# Editing a nanobody against a dinoflagellate dehydrogenase domain

The target was a protein from Dinophyceae containing a UDP-glucose/GDP-mannose dehydrogenase C-terminal domain, and the sequence used may represent just one domain. The binding site was a largely helical surface, with hydrophobic side chains lying among charged ones. The binder was a nanobody (VHH) of 115 residues, numbered here sequentially rather than by an antibody scheme.

Target sequence: MLVNETMPDCVVEQAKRELALSGRTLAGVKCGVLGMAFKPNNDDWRESLAFKLRRLLLWEGAEVICTDVYLQRDGFVGLKQLLEEADFIFVGCPHAEYSKISFRTEQKVFDCWGFFVDAQLVVH

Starting nanobody sequence: EVQLVESGGGLVQTGDSLRLSCAASGSDIAYLYLAWFRQAPGKQRELVARVKSDGSTEYADFAKVRFTISRDTAKQTVYLQMSSLRPEDTAVYYCAVLEGDRMYWGQGTQVTVSS

The two are predicted to dock like this:
Amino acid sequence: MLVNETMPDCVVEQAKRELALSGRTLAGVKCGVLGMAFKPNNDDWRESLAFKLRRLLLWEGAEVICTDVYLQRDGFVGLKQLLEEADFIFVGCPHAEYSKISFRTEQKVFDCWGFFVDAQLVVH
Amino acid sequence: EVQLVESGGGLVQTGDSLRLSCAASGSDIAYLYLAWFRQAPGKQRELVARVKSDGSTEYADFAKVRFTISRDTAKQTVYLQMSSLRPEDTAVYYCAVLEGDRMYWGQGTQVTVSS
Repeated sequence: MLVNETMPDCVVEQAKRELALSGRTLAGVKCGVLGMAFKPNNDDWRESLAFKLRRLLLWEGAEVICTDVYLQRDGFVGLKQLLEEADFIFVGCPHAEYSKISFRTEQKVFDCWGFFVDAQLVVH
Repeated sequence: EVQLVESGGGLVQTGDSLRLSCAASGSDIAYLYLAWFRQAPGKQRELVARVKSDGSTEYADFAKVRFTISRDTAKQTVYLQMSSLRPEDTAVYYCAVLEGDRMYWGQGTQVTVSS
């Protein structure tokens, strides 16, 4: 599976299109970024992708919370809190520990990695 | 840490103009992404206007003709000039800056536009 540098732009645009169907924007939307970790070296574009995604969401005025299994930063929250609070969930880094998550039917999950393949990702 | 304080809100009449100010401290706004958002009671917060670090601006559709965002780096102040105000512009207006990976918000200033 190839993940390229346009992933953050693509998923943010997908979310904007979803919201536009009901006349809404990302401003004020409770967004969670699931996984923020990066590879060990400074050239790890995966790290840049997850943090770029967060910045794009913040720029749109969303209320953004982030979680990660391995990476700890000030302001990151636990997985439980993210799943309780977020309405829009974006896969920033597909850690294997996330494979058992059951999302609520009202949550929208944006996963260009193809990590979550069950029917819960398709909530209409 | 960036601190933002909005001022200039108040009660005005339909058709009036009003200039909002946002005093910034703790960082140089010349290098920051700057924005104004607003939130009416019972509604979602929405973008009004923003300025990217390269100086380019972006406006919500309702603001494109009537509102102007600007900044004065010498005074470290962000402005929102609002003209031809309408009752639907009634909201709390928030100044916001994005510095690095953090979004900083002011406390907001109330604008109320009467018929």

All structures and binding outcomes below were computed, and none has been measured. Each design was made from the best one so far, called the working design, and compared with it.

In the starting model, the target's helical residues Leu58 and Trp59 formed a hydrophobic patch, flanked by Arg54, Arg55 and Glu60. The nanobody covered the patch with Tyr33 of CDR1, Arg50 of CDR2, and Leu98 and Met103 of CDR3, while Gly100 and Asp101 of CDR3 met the two target arginines. Its framework residues Phe37, Gln44 and Arg45 extended the interface to neighboring loops.

## p.Asp101Glu

Following p.Asp101Glu in CDR3, the complex showed essentially unchanged predicted binding. Asp101 had formed a salt bridge with the target's Arg55 and a hydrogen bond from its own backbone to the target's Arg54. Glutamate, with the same charge on a chain one carbon longer, kept the backbone bond but lost the salt bridge. This suggested that the exposed ion pair contributed little on balance. Asp101 was retained.

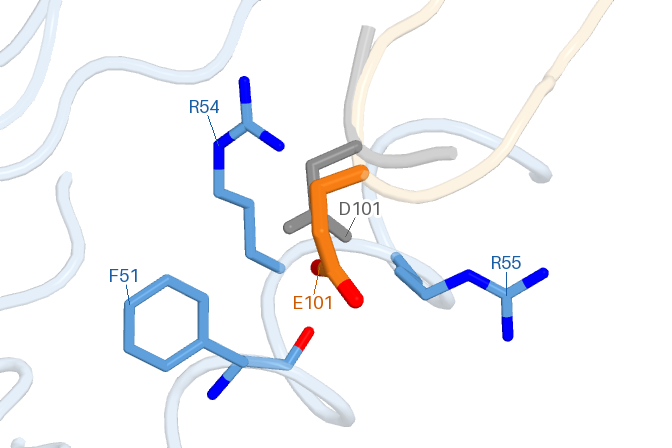
The p.Asp101Glu edit, with the old side chain in gray, the new one in orange, and the target's Phe51, Arg54 and Arg55 in blue. These views use one predicted model apiece and draw its polar contacts as dashes; some don't hold up in repeat predictions, and the text doesn't count them.

## p.Tyr33Ile

The p.Tyr33Ile variant was predicted to bind the target less well and was dropped. Tyr33 in CDR1 had rested against the target's Trp59, whereas with isoleucine the nanobody could not be placed reliably. Isoleucine is hydrophobic, but it branches at the beta carbon, right beside the backbone, and that shape may have fitted poorly next to the flat tryptophan ring.

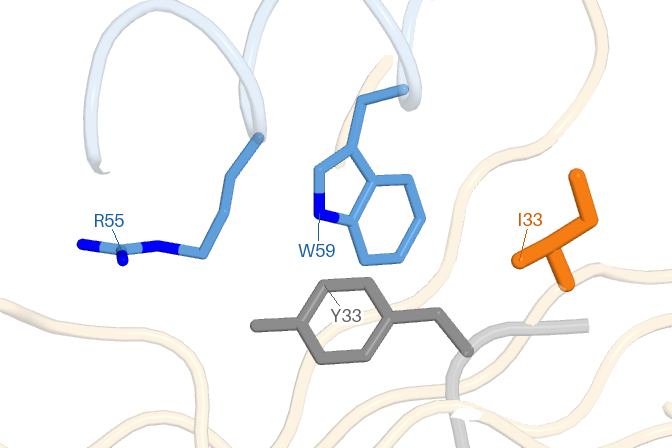
The p.Tyr33Ile edit beside the target's Arg55 and Trp59.

## p.Asp101Arg

The p.Asp101Arg edit was expected to weaken binding. It reversed the charge of a residue that had been bonded to the target's Arg54 and Arg55, and no dependable binding orientation emerged. Repulsion between the new arginine and those two was a plausible cause. The working design kept its aspartate.

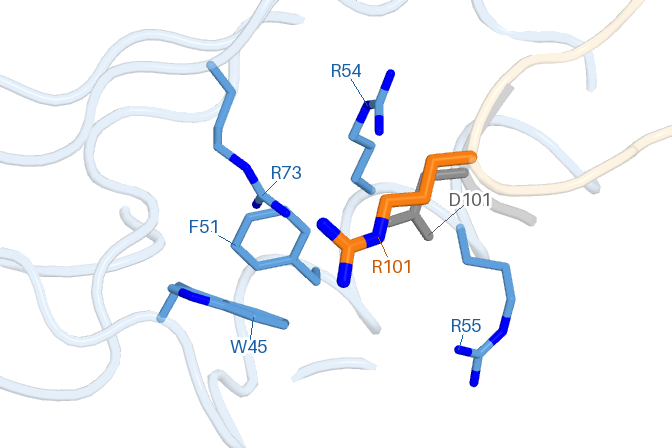
The p.Asp101Arg edit with nearby target residues, including Phe51, Arg54 and Arg55.

## p.Tyr33Asn

Our calculations indicated that p.Tyr33Asn favored complex formation with the target. Asparagine lay against the target's Trp59, as tyrosine had, and gained no new partner, so the contacts alone did not explain the improvement. A compact, planar amide may have met the tryptophan with less crowding than a full aromatic ring. Asn33 entered the working design.

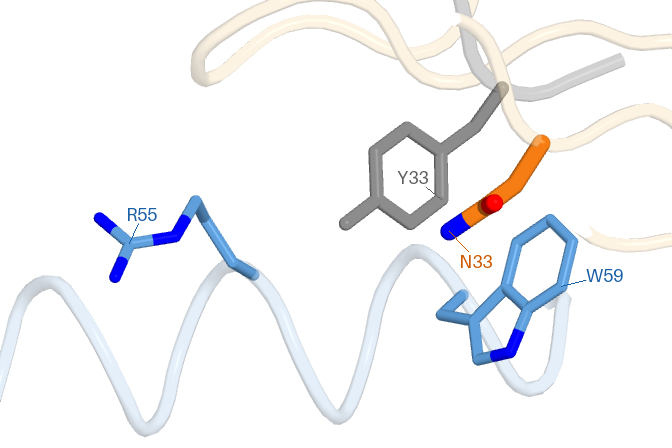
The p.Tyr33Asn edit near the target's Arg55 and Trp59.

## p.Asn33Phe

The p.Asn33Phe variant was predicted to bind less strongly than the new working design. Phenylalanine preserved the contact with the target's Trp59. Pairing two aromatic rings is often favorable, yet both tyrosine and phenylalanine had now fared worse than asparagine, which was consistent with limited room at this position. Asn33 stayed.

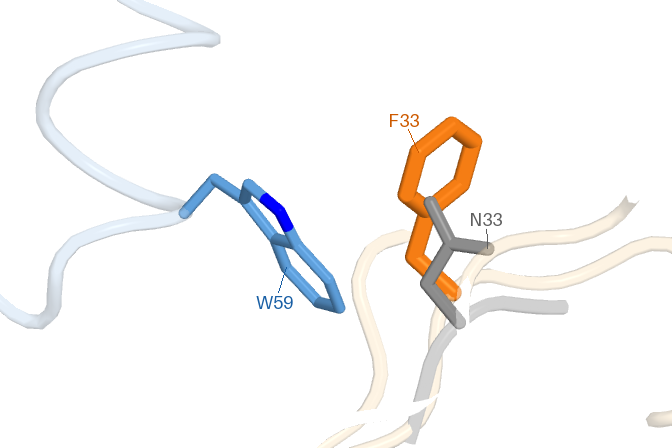
The p.Asn33Phe edit next to the target's Trp59.

## p.Val51Met

In CDR2 of the binder, p.Val51Met strengthened predicted binding to the target. Val51 had made no consistent contact with the target, and methionine only grazed its Trp59, too lightly to account for the gain. The longer, more flexible side chain may instead have altered packing within the nanobody and helped to position the adjacent Arg50. Met51 was carried forward alongside Asn33.

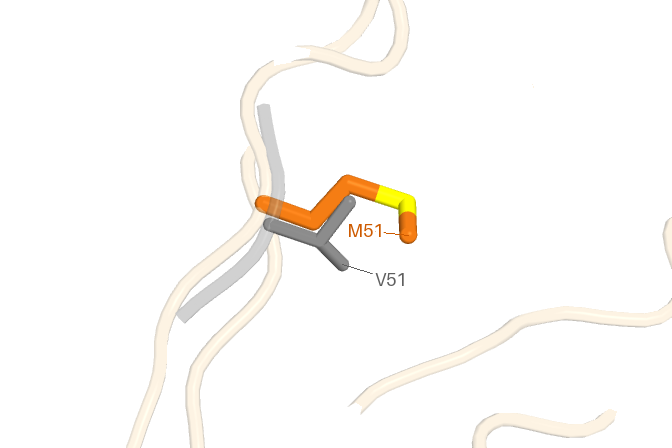
The p.Val51Met edit, with no target residue close enough to be drawn.

## p.Asp101Tyr

Following p.Asp101Tyr, the complex showed severely impaired predicted binding. The nanobody shifted on the target, and residue 101 left the target's Arg54 and Arg55. Tyrosine instead hydrogen-bonded to the backbone of the target's Glu5 and to Asp9, and lay against Asp9, Lys52 and Leu56.

The disturbance spread across the interface. The binder's Phe37 gave up the target's Ala27, Glu60 and Gly61 in exchange for Trp59, and the binder's Arg50 now packed against Glu60. The binder's Lys52 also came near the target's like-charged Lys16. The new contacts apparently could not make up for the original arrangement, and the edit was discarded.

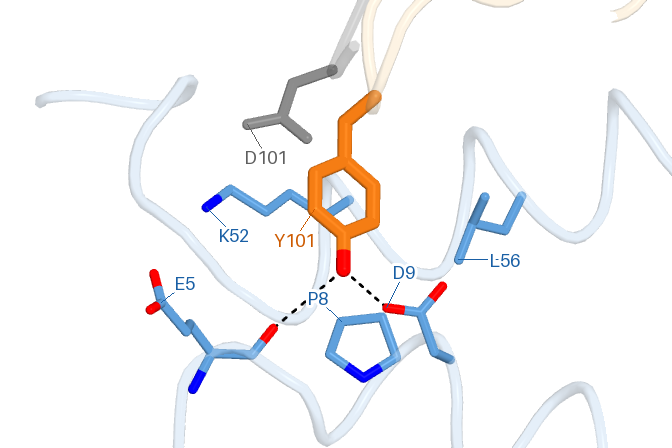
The p.Asp101Tyr edit, with the old binder laid onto the new pose, among the target's Glu5, Pro8, Asp9, Lys52 and Leu56.

## p.Asp101Gln

The p.Asp101Gln variant was predicted to bind the target better and was kept. In place of aspartate's salt bridge and backbone bond, glutamine hydrogen-bonded to the backbone of the target's Phe51 and packed against Phe51, Arg54 and Arg55. The binder's Leu98 also regained a contact with the target's Leu58, and the backbone of Gly100 regained its hydrogen bond to Arg55, both seen earlier in the starting model.

The comparison with glutamate was informative, because the two side chains are nearly the same size. Only glutamine's amide can donate a hydrogen bond to a backbone carbonyl, which may explain why it helped where glutamate had not. The working design now carried Asn33, Met51 and Gln101.

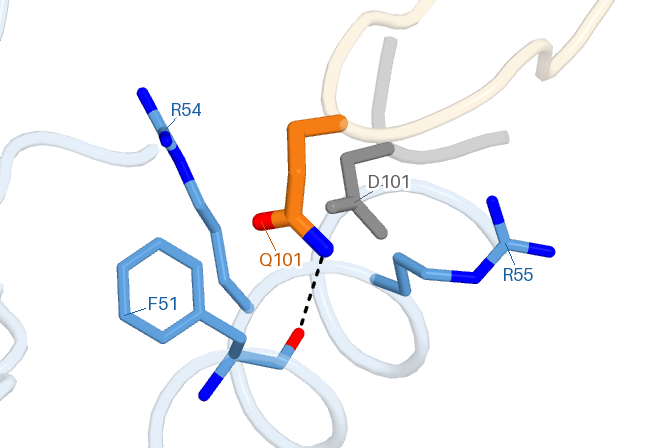
The p.Asp101Gln edit among the target's Phe51, Arg54 and Arg55.

## p.Asn33Thr

The p.Asn33Thr edit was expected to weaken binding greatly. Where asparagine had sat against the target's Trp59, threonine left the complex without a trustworthy model. Threonine is close to asparagine in size and is also polar, but it shares isoleucine's beta branch. The similar behavior of those two variants pointed to branching as a liability, and Asn33 was retained.

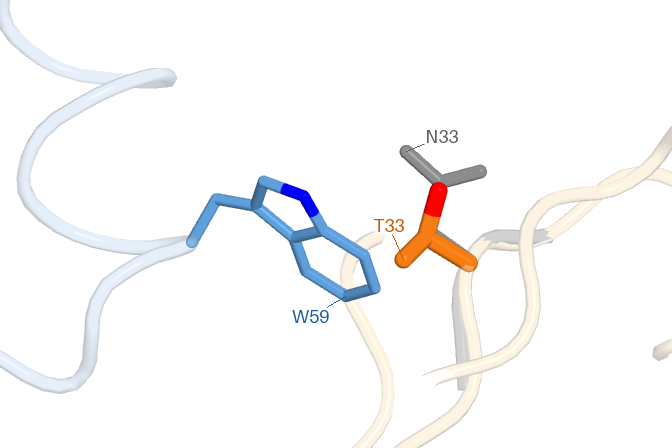
The p.Asn33Thr variant laid onto the earlier design's pose, beside the target's Trp59.

## p.Gln101Trp

Our calculations indicated that p.Gln101Trp strongly disfavored complex formation. Tryptophan still lay against the target's Phe51 and Arg55, but it lost both the packing on Arg54 and the hydrogen bond to the Phe51 backbone. Taken with the tyrosine result, this suggested that a large, rigid ring could not settle where the slender glutamine did. Gln101 remained.

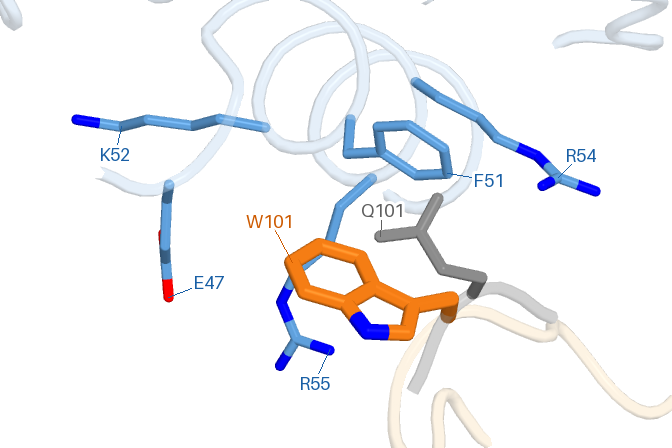
The p.Gln101Trp edit with surrounding target residues, including Phe51, Arg54 and Arg55.

## p.Arg50Lys

The p.Arg50Lys variant was predicted to bind far less strongly. Arg50 in CDR2 had formed a salt bridge with the target's Glu60, hydrogen-bonded to the backbone of Trp59 and packed against that residue, despite lying near the target's positive Lys16. With lysine, the binder's placement became uncertain.

Charge alone was evidently insufficient. Arginine's flat guanidinium group can donate hydrogen bonds in several directions while lying against another residue, a combination that lysine's single amino group probably could not reproduce. Arg50 was kept.

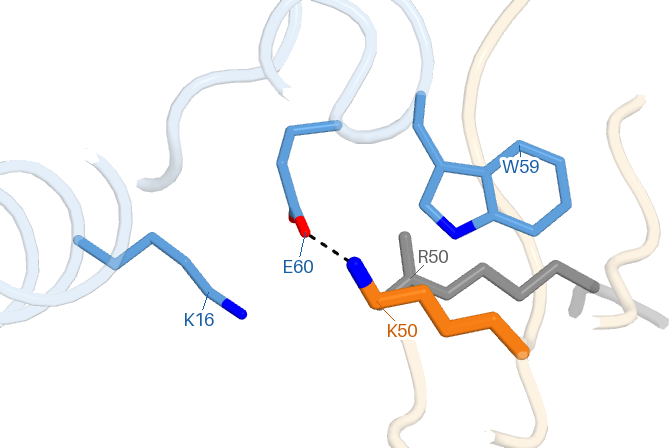
The p.Arg50Lys edit near the target's Lys16, Trp59 and Glu60.

## p.Leu98Asp

In CDR3 of the binder, p.Leu98Asp sharply weakened predicted binding. Leu98 had nestled against the target's Arg55, Leu58 and Trp59, and the aspartate variant yielded no convincing bound arrangement. The edit probably removed hydrophobic packing and put a charge where it would be costly to strip away water, even with Arg55 nearby. Leu98 stayed in the working design.

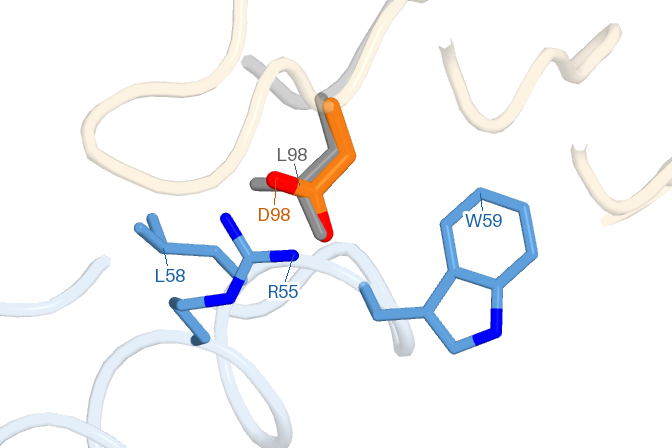
The p.Leu98Asp variant laid onto the earlier design's pose, with the target's Arg55, Leu58 and Trp59.

## p.Gly100Trp

Following p.Gly100Trp in CDR3, predicted binding was about the same. The backbone hydrogen bond from Gly100 to the target's Arg55 gave way to packing of tryptophan against that arginine. One interaction may have offset the other. Tolerance of so large a residue suggested open space here, but with no gain, Gly100 was retained.

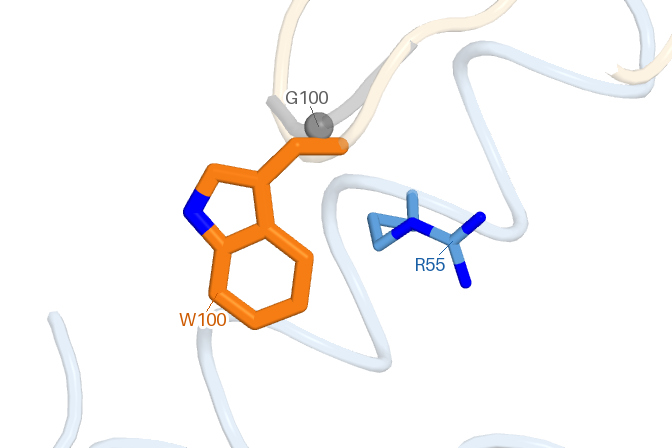
The p.Gly100Trp edit beside the target's Arg55.

## p.Asn33Ser

The p.Asn33Ser variant was predicted to bind the target less well and was set aside. Serine, like asparagine, touched the target's Trp59, so the contacts gave no clear reason for the loss. The unbranched serine did less harm than threonine, but it may have been too short to cover the tryptophan as well as asparagine did.

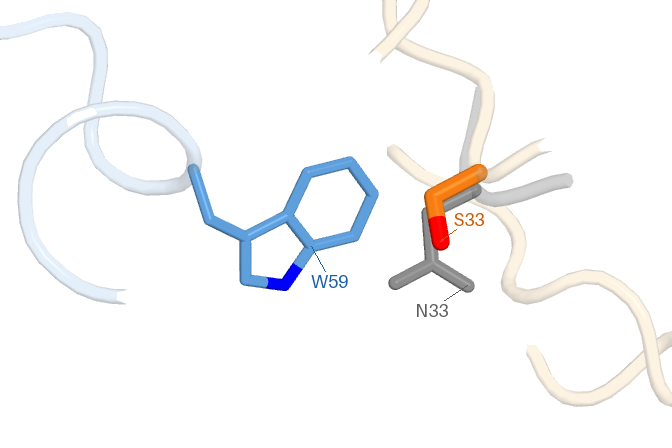
The p.Asn33Ser edit next to the target's Trp59.

## p.Leu34Met

The p.Leu34Met edit in CDR1 was expected to leave binding much as it was. Both leucine and methionine made only glancing contact with the target's Trp59. Exchanging similar hydrophobic residues at so marginal a contact apparently mattered little, and Leu34 was kept.

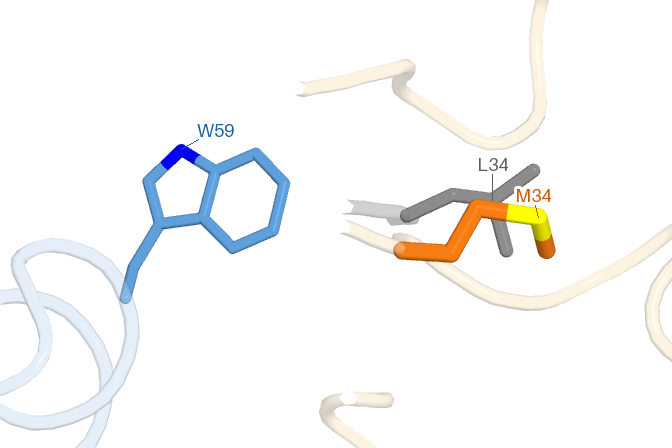
The p.Leu34Met edit and the target's Trp59.

## p.Gly100Asp

Our calculations indicated that p.Gly100Asp was roughly neutral toward complex formation. Glycine's backbone hydrogen bond to the target's Arg55 was lost, and aspartate merely brushed that residue without forming a salt bridge. Placing an acid near an arginine had not been enough to create a useful pair. Gly100 remained.

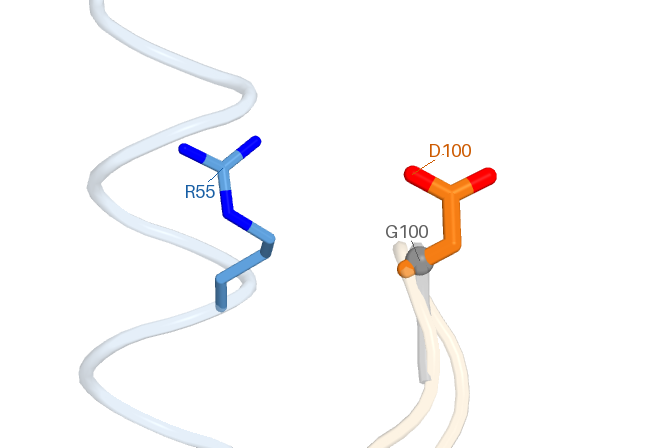
The p.Gly100Asp edit near the target's Arg55.

## The final design: p.Tyr33Asn + p.Val51Met + p.Asp101Gln

The best design overall combined these three edits and was predicted to bind far better than the starting nanobody, although confidence in its modelled interface was only moderate.

Final nanobody sequence: EVQLVESGGGLVQTGDSLRLSCAASGSDIAYLNLAWFRQAPGKQRELVARMKSDGSTEYADFAKVRFTISRDTAKQTVYLQMSSLRPEDTAVYYCAVLEGQRMYWGQGTQVTVSS

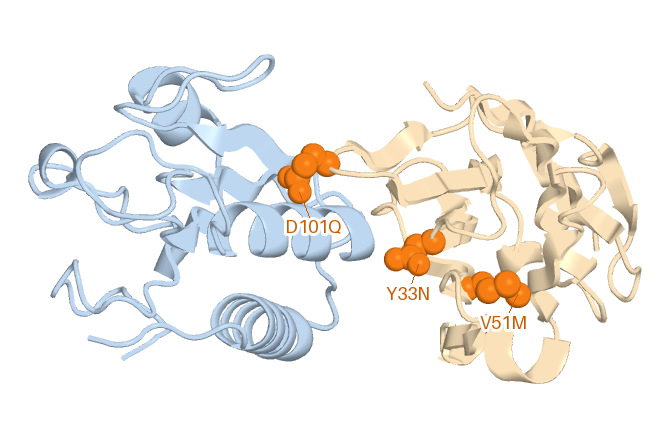
The whole final complex, with the target in pale blue, the binder in pale orange, and the side chains that differ from the start as orange spheres.

## What the predictions favored against this target

The predictions favored a binder centered on the target's Leu58 and Trp59. The nanobody's Leu98 and Met103 supplied hydrophobic cover for both, and an acid at position 98 was strongly disfavored. Position 50 called for arginine, which engaged the target's Trp59 and Glu60 together in a way lysine apparently could not. The binder's Phe37 packed on the target's Ala27, Glu60 and Gly61, and its Arg45 formed a salt bridge with Glu63, although these two residues and Met103 were never varied.

At binder position 33, the compact amide of asparagine suited the target's Trp59 best, outperforming aromatic rings and serine, while beta-branched residues left the pose in doubt. Position 101 favored glutamine, a neutral hydrogen-bond donor able to reach the target's Phe51 backbone. Acids served less well there, and arginine and large aromatics were best avoided. Methionine was preferred to valine at position 51, possibly for an indirect reason, while positions 34 and 100 tolerated the edits tried without gain. Around the target's Arg54 and Arg55, the predictions rewarded fit and hydrogen-bond geometry more than opposite charge alone.